Side-chain recognition in a minibinder for ribosomal protein bL21

The target is the bacterial large ribosomal subunit protein bL21: MFAVIETGGKQVRVHVGDVVKLDTLPGDVGGEIVFDRVLMLGGSEGDAGDDTRVGSPTVDAATVRGSIVEHGRHKKIHIYTYKPRQNSNRKRAGHRQNYTAVKIESIDG

The starting design is a 70-residue minibinder: QEHEEEERRLREMIRFLQRMIRRLRRKLRRGAKSGSMSAARFRRLSNMLKNLKFILRTTIRQLEEAEAQQ

All structures and effects on binding described here come from computation, and none has been tested by experiment.

Looking at R9E/M20I, both in the binder's first helix, the predicted binding verdict is neutral. R9 only grazes target K10, Q11 and V12, and glutamate finds no lasting partner. I20 keeps the methionine's contact with target A48 but not with M40. Binder T58 gains a contact with target Q11, while binder R41 loses its salt bridge to target D50. The starting design remains the current lead.

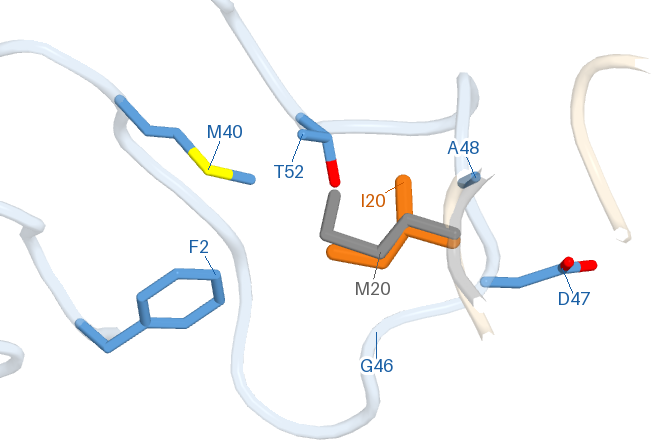
M20I near target M40 and A48, with the old side chain in gray, the new one in orange and target residues in blue. Only one of the repeated predictions is pictured each time, with dashes for its possible hydrogen bonds; the text counts only contacts that most of the models share.

The binder is next changed by R23K/K27R/Q62M, and what follows for predicted binding is impairment. In the current lead, R23 forms a salt bridge with target D47, while K27 and Q62 hydrogen-bond to the target backbone at A48 and G9. Both basic positions keep their charge but change shape, and methionine lacks glutamine's polar amide. The variant cannot be placed reliably, so the cause is unresolved, and it is set aside.

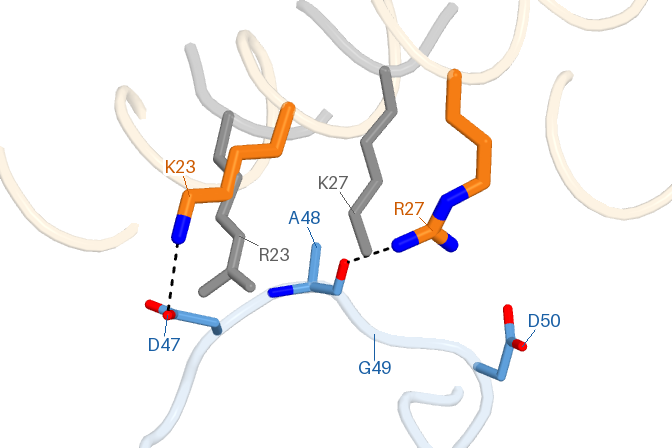
K27R and R23K beside the target loop from D47 to D50.

For L17Y, in the first helix, the computed effect on binding is favorable. Leucine scarcely reaches target M40, whereas tyrosine rests against both M40 and Q11 and hydrogen-bonds to Q11. A larger ring with a polar tip plausibly suits this mixed surface. Binder R19 and K27 also gain salt bridges to target D47 and D50, although the one from binder E6 to target K10 lapses. The variant becomes the current lead.

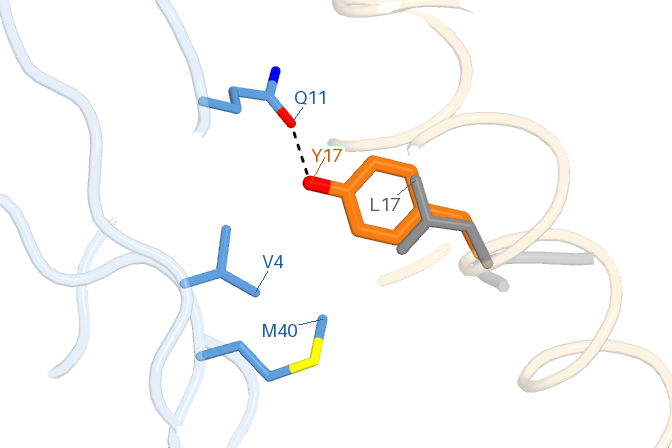
L17Y with target V4, Q11 and M40.

With F16Y, the modeled association of binder and target seems to deteriorate sharply. Binder F16 lies against target F2, R13, M40 and D47, and the substitution adds only a hydroxyl. No dependable complex emerges to show what happens, but the site may lack room or a hydrogen-bond partner for that group. Phenylalanine stays.

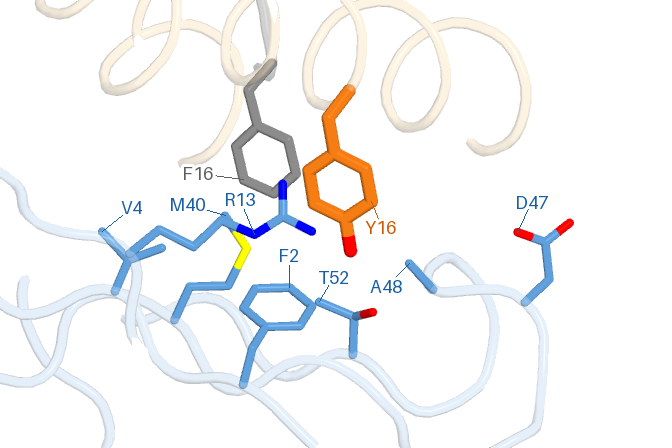
F16Y among target F2, V4, R13, M40 and D47.

Looking at Q1S/R41L/I55V, the predicted verdict is strongly unfavorable. Leucine cannot reproduce the salt bridge from R41, in the binder's second helix, to target D50. Q1 only brushes target K76 and H95, and I55 sits loosely near target Q11, L39 and V54. The variant's placement is too uncertain to single out one substitution, and none is kept.

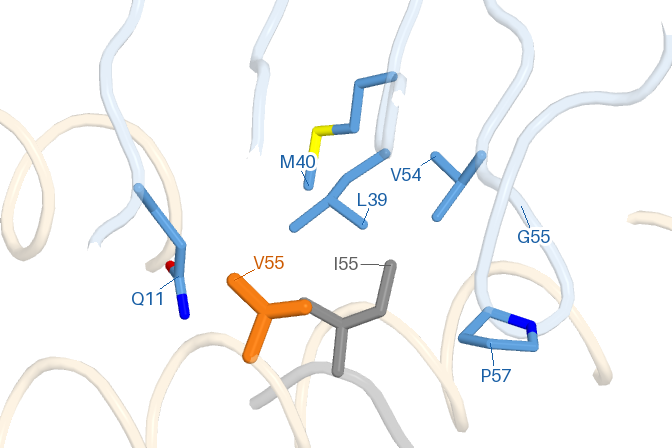
I55V near target Q11, L39, M40 and V54.

The substitutions I55P/E67I alter the second helix, and the predicted result is enhanced binding. Proline retains only a faint contact with target Q11, and position 67 has no regular partner before or after. Elsewhere, binder E6 regains its salt bridge to target K10, R9 hydrogen-bonds to the target backbone at Q11, and F16 reaches target V4, while N51 leaves target V54. Proline can bend a helix and might reseat the binder, but the new side chains' own contacts do not explain the gain. Both pass into the current lead.

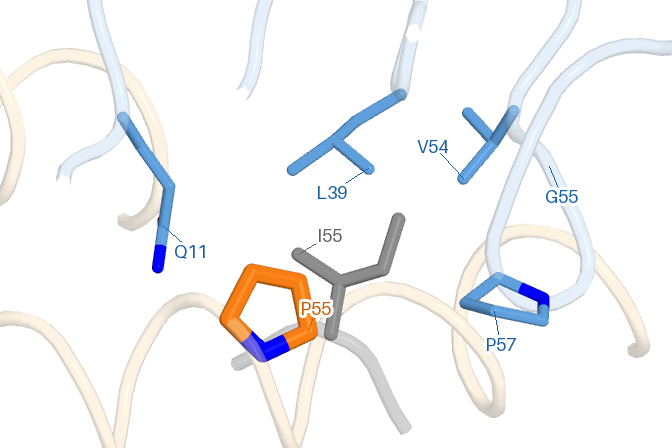
I55P with target Q11, L39, V54, G55 and P57.

For E6Q, the computed effect is unfavorable for binding. Glutamine has nearly the shape of glutamate but no charge, and the salt bridge to target K10 disappears with nothing in its place. Charge pairing therefore appears to matter at this point on the first helix, and E6 is retained.

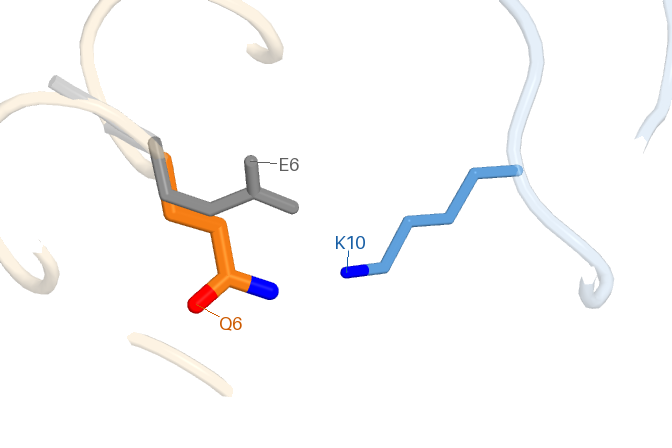
E6Q opposite target K10.

With E6Q/F16M, the predicted association seems to deteriorate severely. The salt bridge to target K10 is again absent, and M16 touches target F2 and R13 but loses the ring's contacts with V4 and M40. The binder shifts, and its E2 leaves target H74. Since the setback exceeds that of E6Q alone, methionine appears to add a cost in this background. The current lead stands.

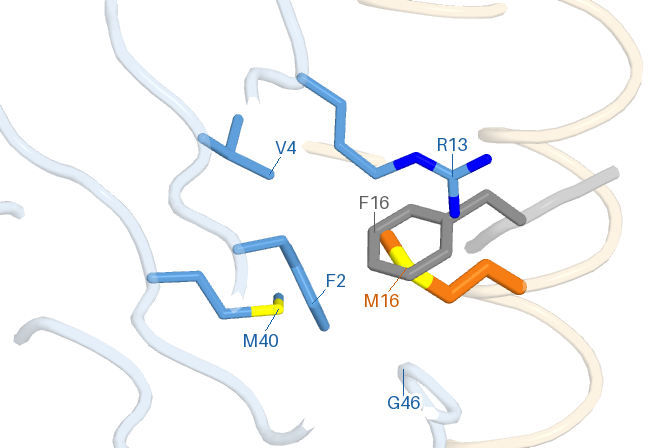
F16M with target F2, V4, R13 and M40.

Looking at Q1S/E2F/M13L, the modeled verdict is favorable. Position 1 has no persistent contact in either form. The binder's new F2 lies against target H74 and Q97, as glutamate did, and its ring may cover them better. L13 keeps the contact with target Q11, though both it and binder F16 lose touch with target V4. The backbone of binder P55 gains a hydrogen bond to Q11. The three substitutions share the credit and all enter the current lead.

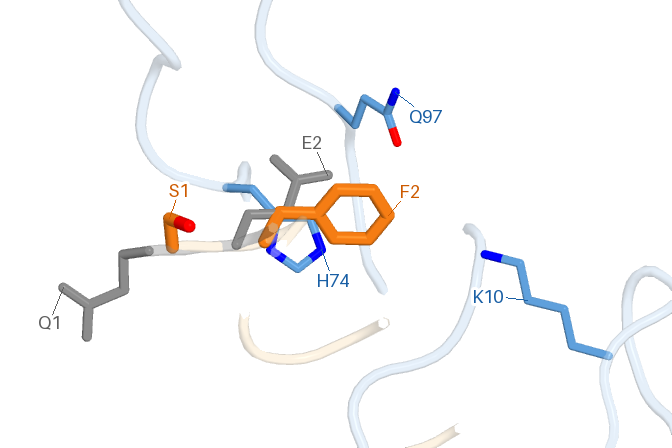
E2F and Q1S near target K10, H74 and Q97.

The binder is then changed by H3L/F16M/I60Q, with no net effect on predicted binding. L3 gives up a marginal contact with target I77, and position 60 stays unengaged. Here M16 preserves the ring's contacts with target F2, R13 and M40 and adds D47. A flexible nonpolar side chain can apparently serve in this setting, but the variant offers no advantage and is not adopted.

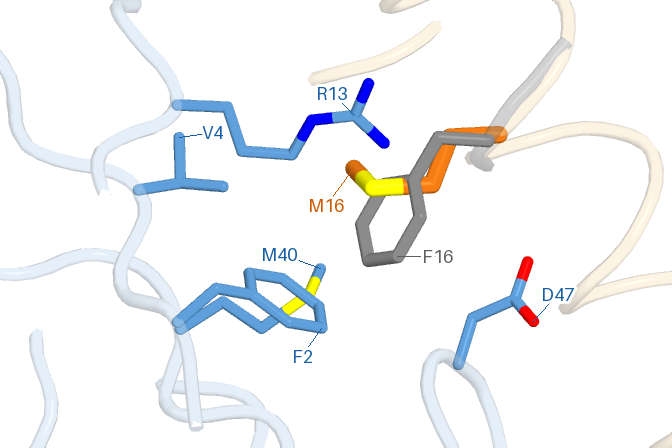
F16M among target F2, V4, R13, M40 and D47.

For F16K/R44L/N51D, the computed effect is highly unfavorable. Lysine brings a positive charge to the site formed by target F2, M40 and the already positive R13. L44 removes a basic group that lightly touches target D50, and D51 puts a charge where asparagine hydrogen-bonds to target S56. Any of these could contribute, and the model yields no trustworthy arrangement to distinguish them. The variant is dropped.

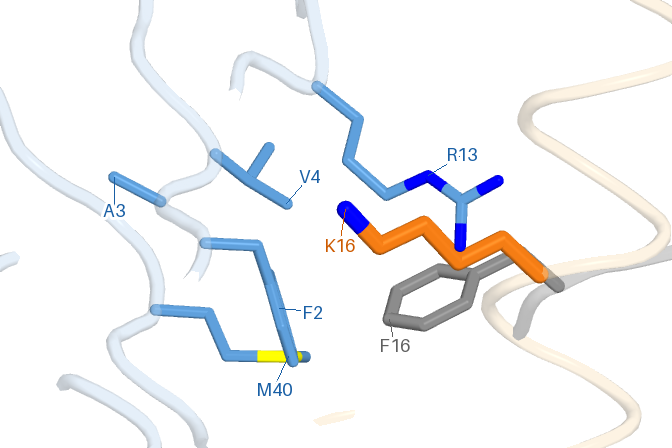
F16K, overlaid on the earlier design's pose, with target F2, V4, R13 and M40.

With H3L/M20L, the predicted association seems to hold. L3 again loses the faint contact with target I77. L20 keeps target M40 and adds A48, while binder K27 loses its hydrogen bond to the A48 backbone. Together with the earlier isoleucine, this suggests that position 20 accepts several aliphatic shapes. The current lead is unchanged.

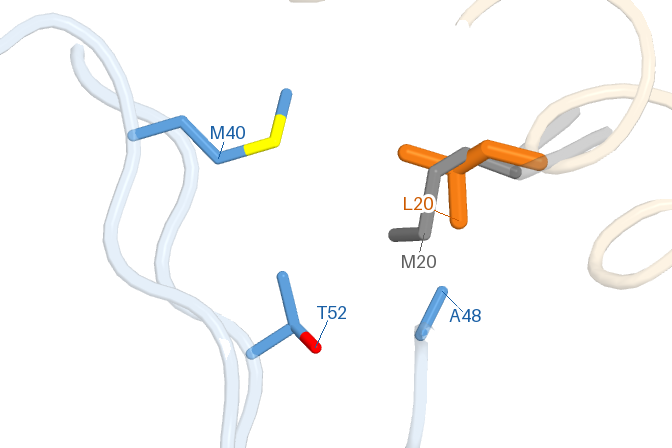
M20L beside target M40, A48 and T52.

Looking at R9N/F16W/P55Q, the modeled verdict is markedly unfavorable. In the current lead, R9 hydrogen-bonds to the backbone of target Q11, and the backbone of P55 bonds to the same residue. Asparagine has less reach than arginine, glutamine lifts proline's constraint on the helix, and tryptophan may crowd target F2, R13 and M40. These remain conjectures because the binder finds no well-defined position, and the substitutions are discarded.

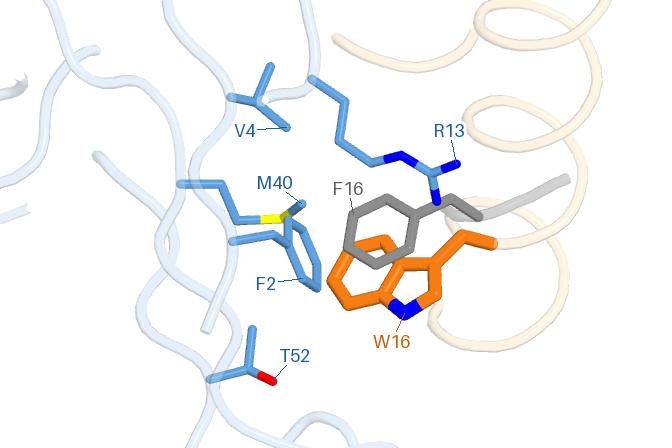
F16W with target F2, V4, R13, M40 and T52.

The binder is changed by F16M/R23P/Q62R, and a large impairment of predicted binding follows. M16 trades target R13 for V4. Position 23 has no stable contact before or after, but proline may distort the first helix. R62 keeps the hydrogen bond to the target backbone at G9 while pressing its charge against target K10. The binder moves, E6 loses its salt bridge to K10, and K27 loses target A48 and D50. As methionine was tolerated on this same lead, suspicion falls on the other two substitutions. None is carried forward.

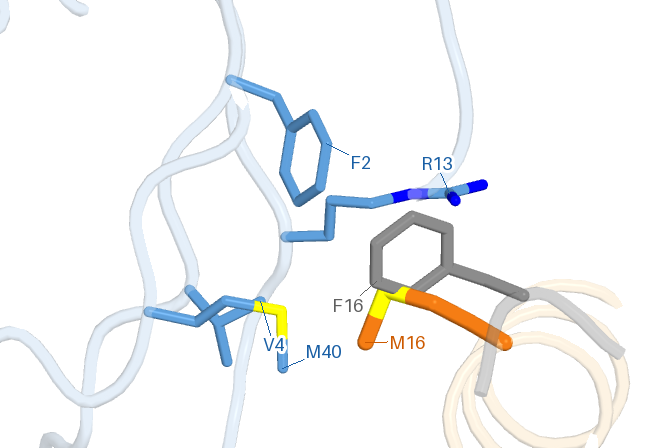
F16M near target F2, V4, R13 and M40.

For F2I/E5Y/L52F, the computed effect on binding is unfavorable. I2 keeps target H74 but loses Q97. Y5 makes a new contact with target K21 and hydrogen-bonds to its backbone. F52 adds target M40 to leucine's contact with V54, while binder F16 loses M40. The losses at positions 2 and 16 may outweigh the additions, though the contacts do not settle the matter. The current lead is kept.

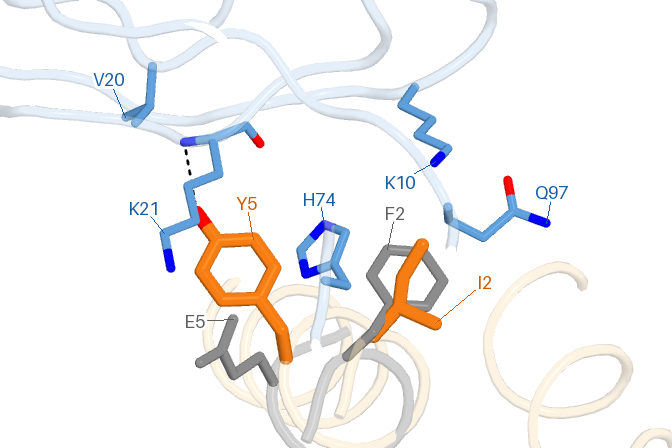
F2I and E5Y with target K10, K21, H74 and Q97.

With E6Q, now made on the present lead, the predicted association seems to deteriorate. As before, the neutral amide forms no lasting contact in place of the salt bridge to target K10. The same result in two backgrounds strengthens the case for a negative charge, and glutamate stays.

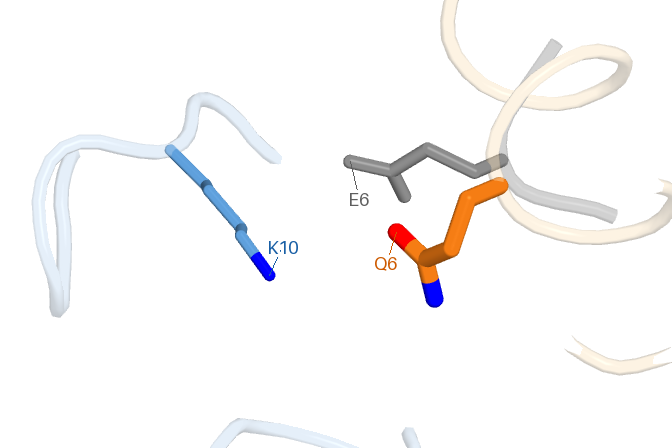
E6Q facing target K10.

Looking at E6L, the modeled verdict is unfavorable. Leucine lies against target K10 but cannot pair with its charge, and binder R9 loses its hydrogen bond to the target backbone at Q11. Nonpolar contact seems an inadequate replacement for the salt bridge, so E6 is again retained.

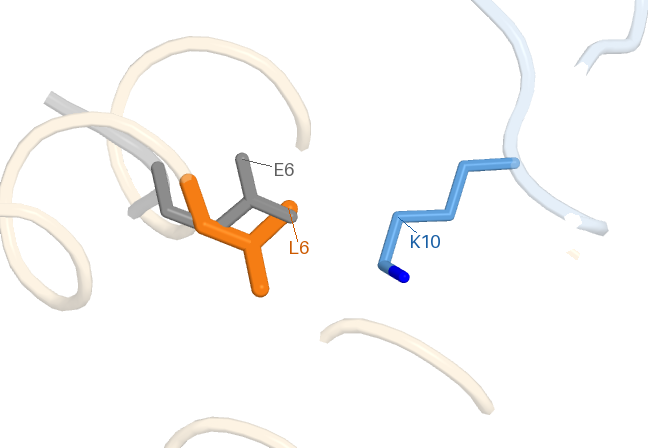
E6L next to target K10.

The substitutions N51L/T58D/T59A reshape the second helix, and what follows for predicted binding is enhancement. L51 gives up a hydrogen bond to target S56 but lies against both S56 and the nonpolar V54. A59 loses threonine's hydrogen bond to target Q11, and D58 supplies one, despite approaching the like charge of target E6. Binder M20 gains target A48, while K27 loses its salt bridge to target D50. Better nonpolar contact with a preserved bond to Q11 may explain the gain, though no substitution is tested alone. All three are kept.

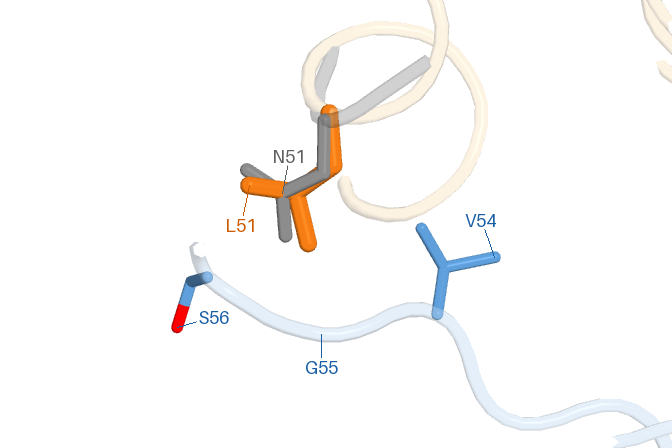
N51L with target V54, G55 and S56.

This last variant is the best design overall. It carries Q1S/E2F/M13L/L17Y/N51L/I55P/T58D/T59A/E67I, has a confidently modeled interface, and is predicted to bind far better than the starting design.

Its sequence is: SFHEEEERRLRELIRFYQRMIRRLRRKLRRGAKSGSMSAARFRRLSNMLKLLKFPLRDAIRQLEEAIAQQ

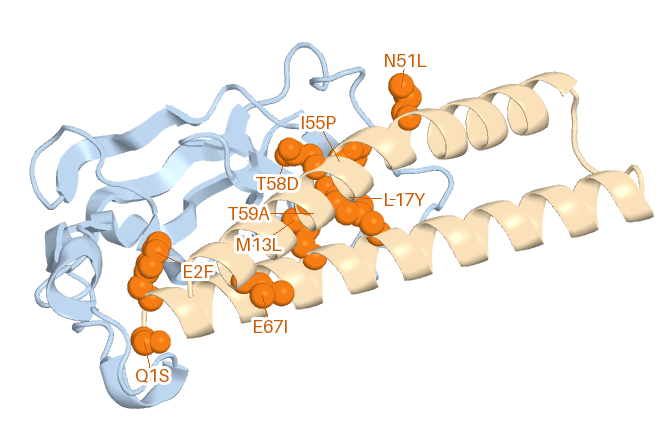
The final complex, with the target in pale blue, the binder in pale orange and side chains that differ from the start as orange spheres.

For this target, the predictions favor a first helix with phenylalanine at position 16, against target F2, R13 and M40, and tyrosine at 17, where it can cover M40 and hydrogen-bond to Q11. They also favor glutamate at binder position 6, paired with target K10. Position 20 appears to accept various aliphatic side chains near target M40 and A48. With less certainty, since they arrive in groups, the predictions support phenylalanine at binder position 2 against target H74 and Q97, leucine at 13, leucine at 51 joining M48 and L52 on target V54, and proline at 55.

Polar contacts complete the modeled interface. Binder R9, D58 and the P55 backbone converge on target Q11, and binder Q62 bonds to the target backbone at G9. The basic binder residues R23, K27, R41 and R44 engage the acidic target loop around D47 and D50.

The predictions argue most directly against tyrosine at binder position 16 and against removing the charge at 6. Methionine at 16 is tolerated in only one combination. Lysine or tryptophan at 16, proline at 23, arginine at 62 and leucine at 41 occur only in groups predicted to bind much worse, so they call for caution without being individually implicated.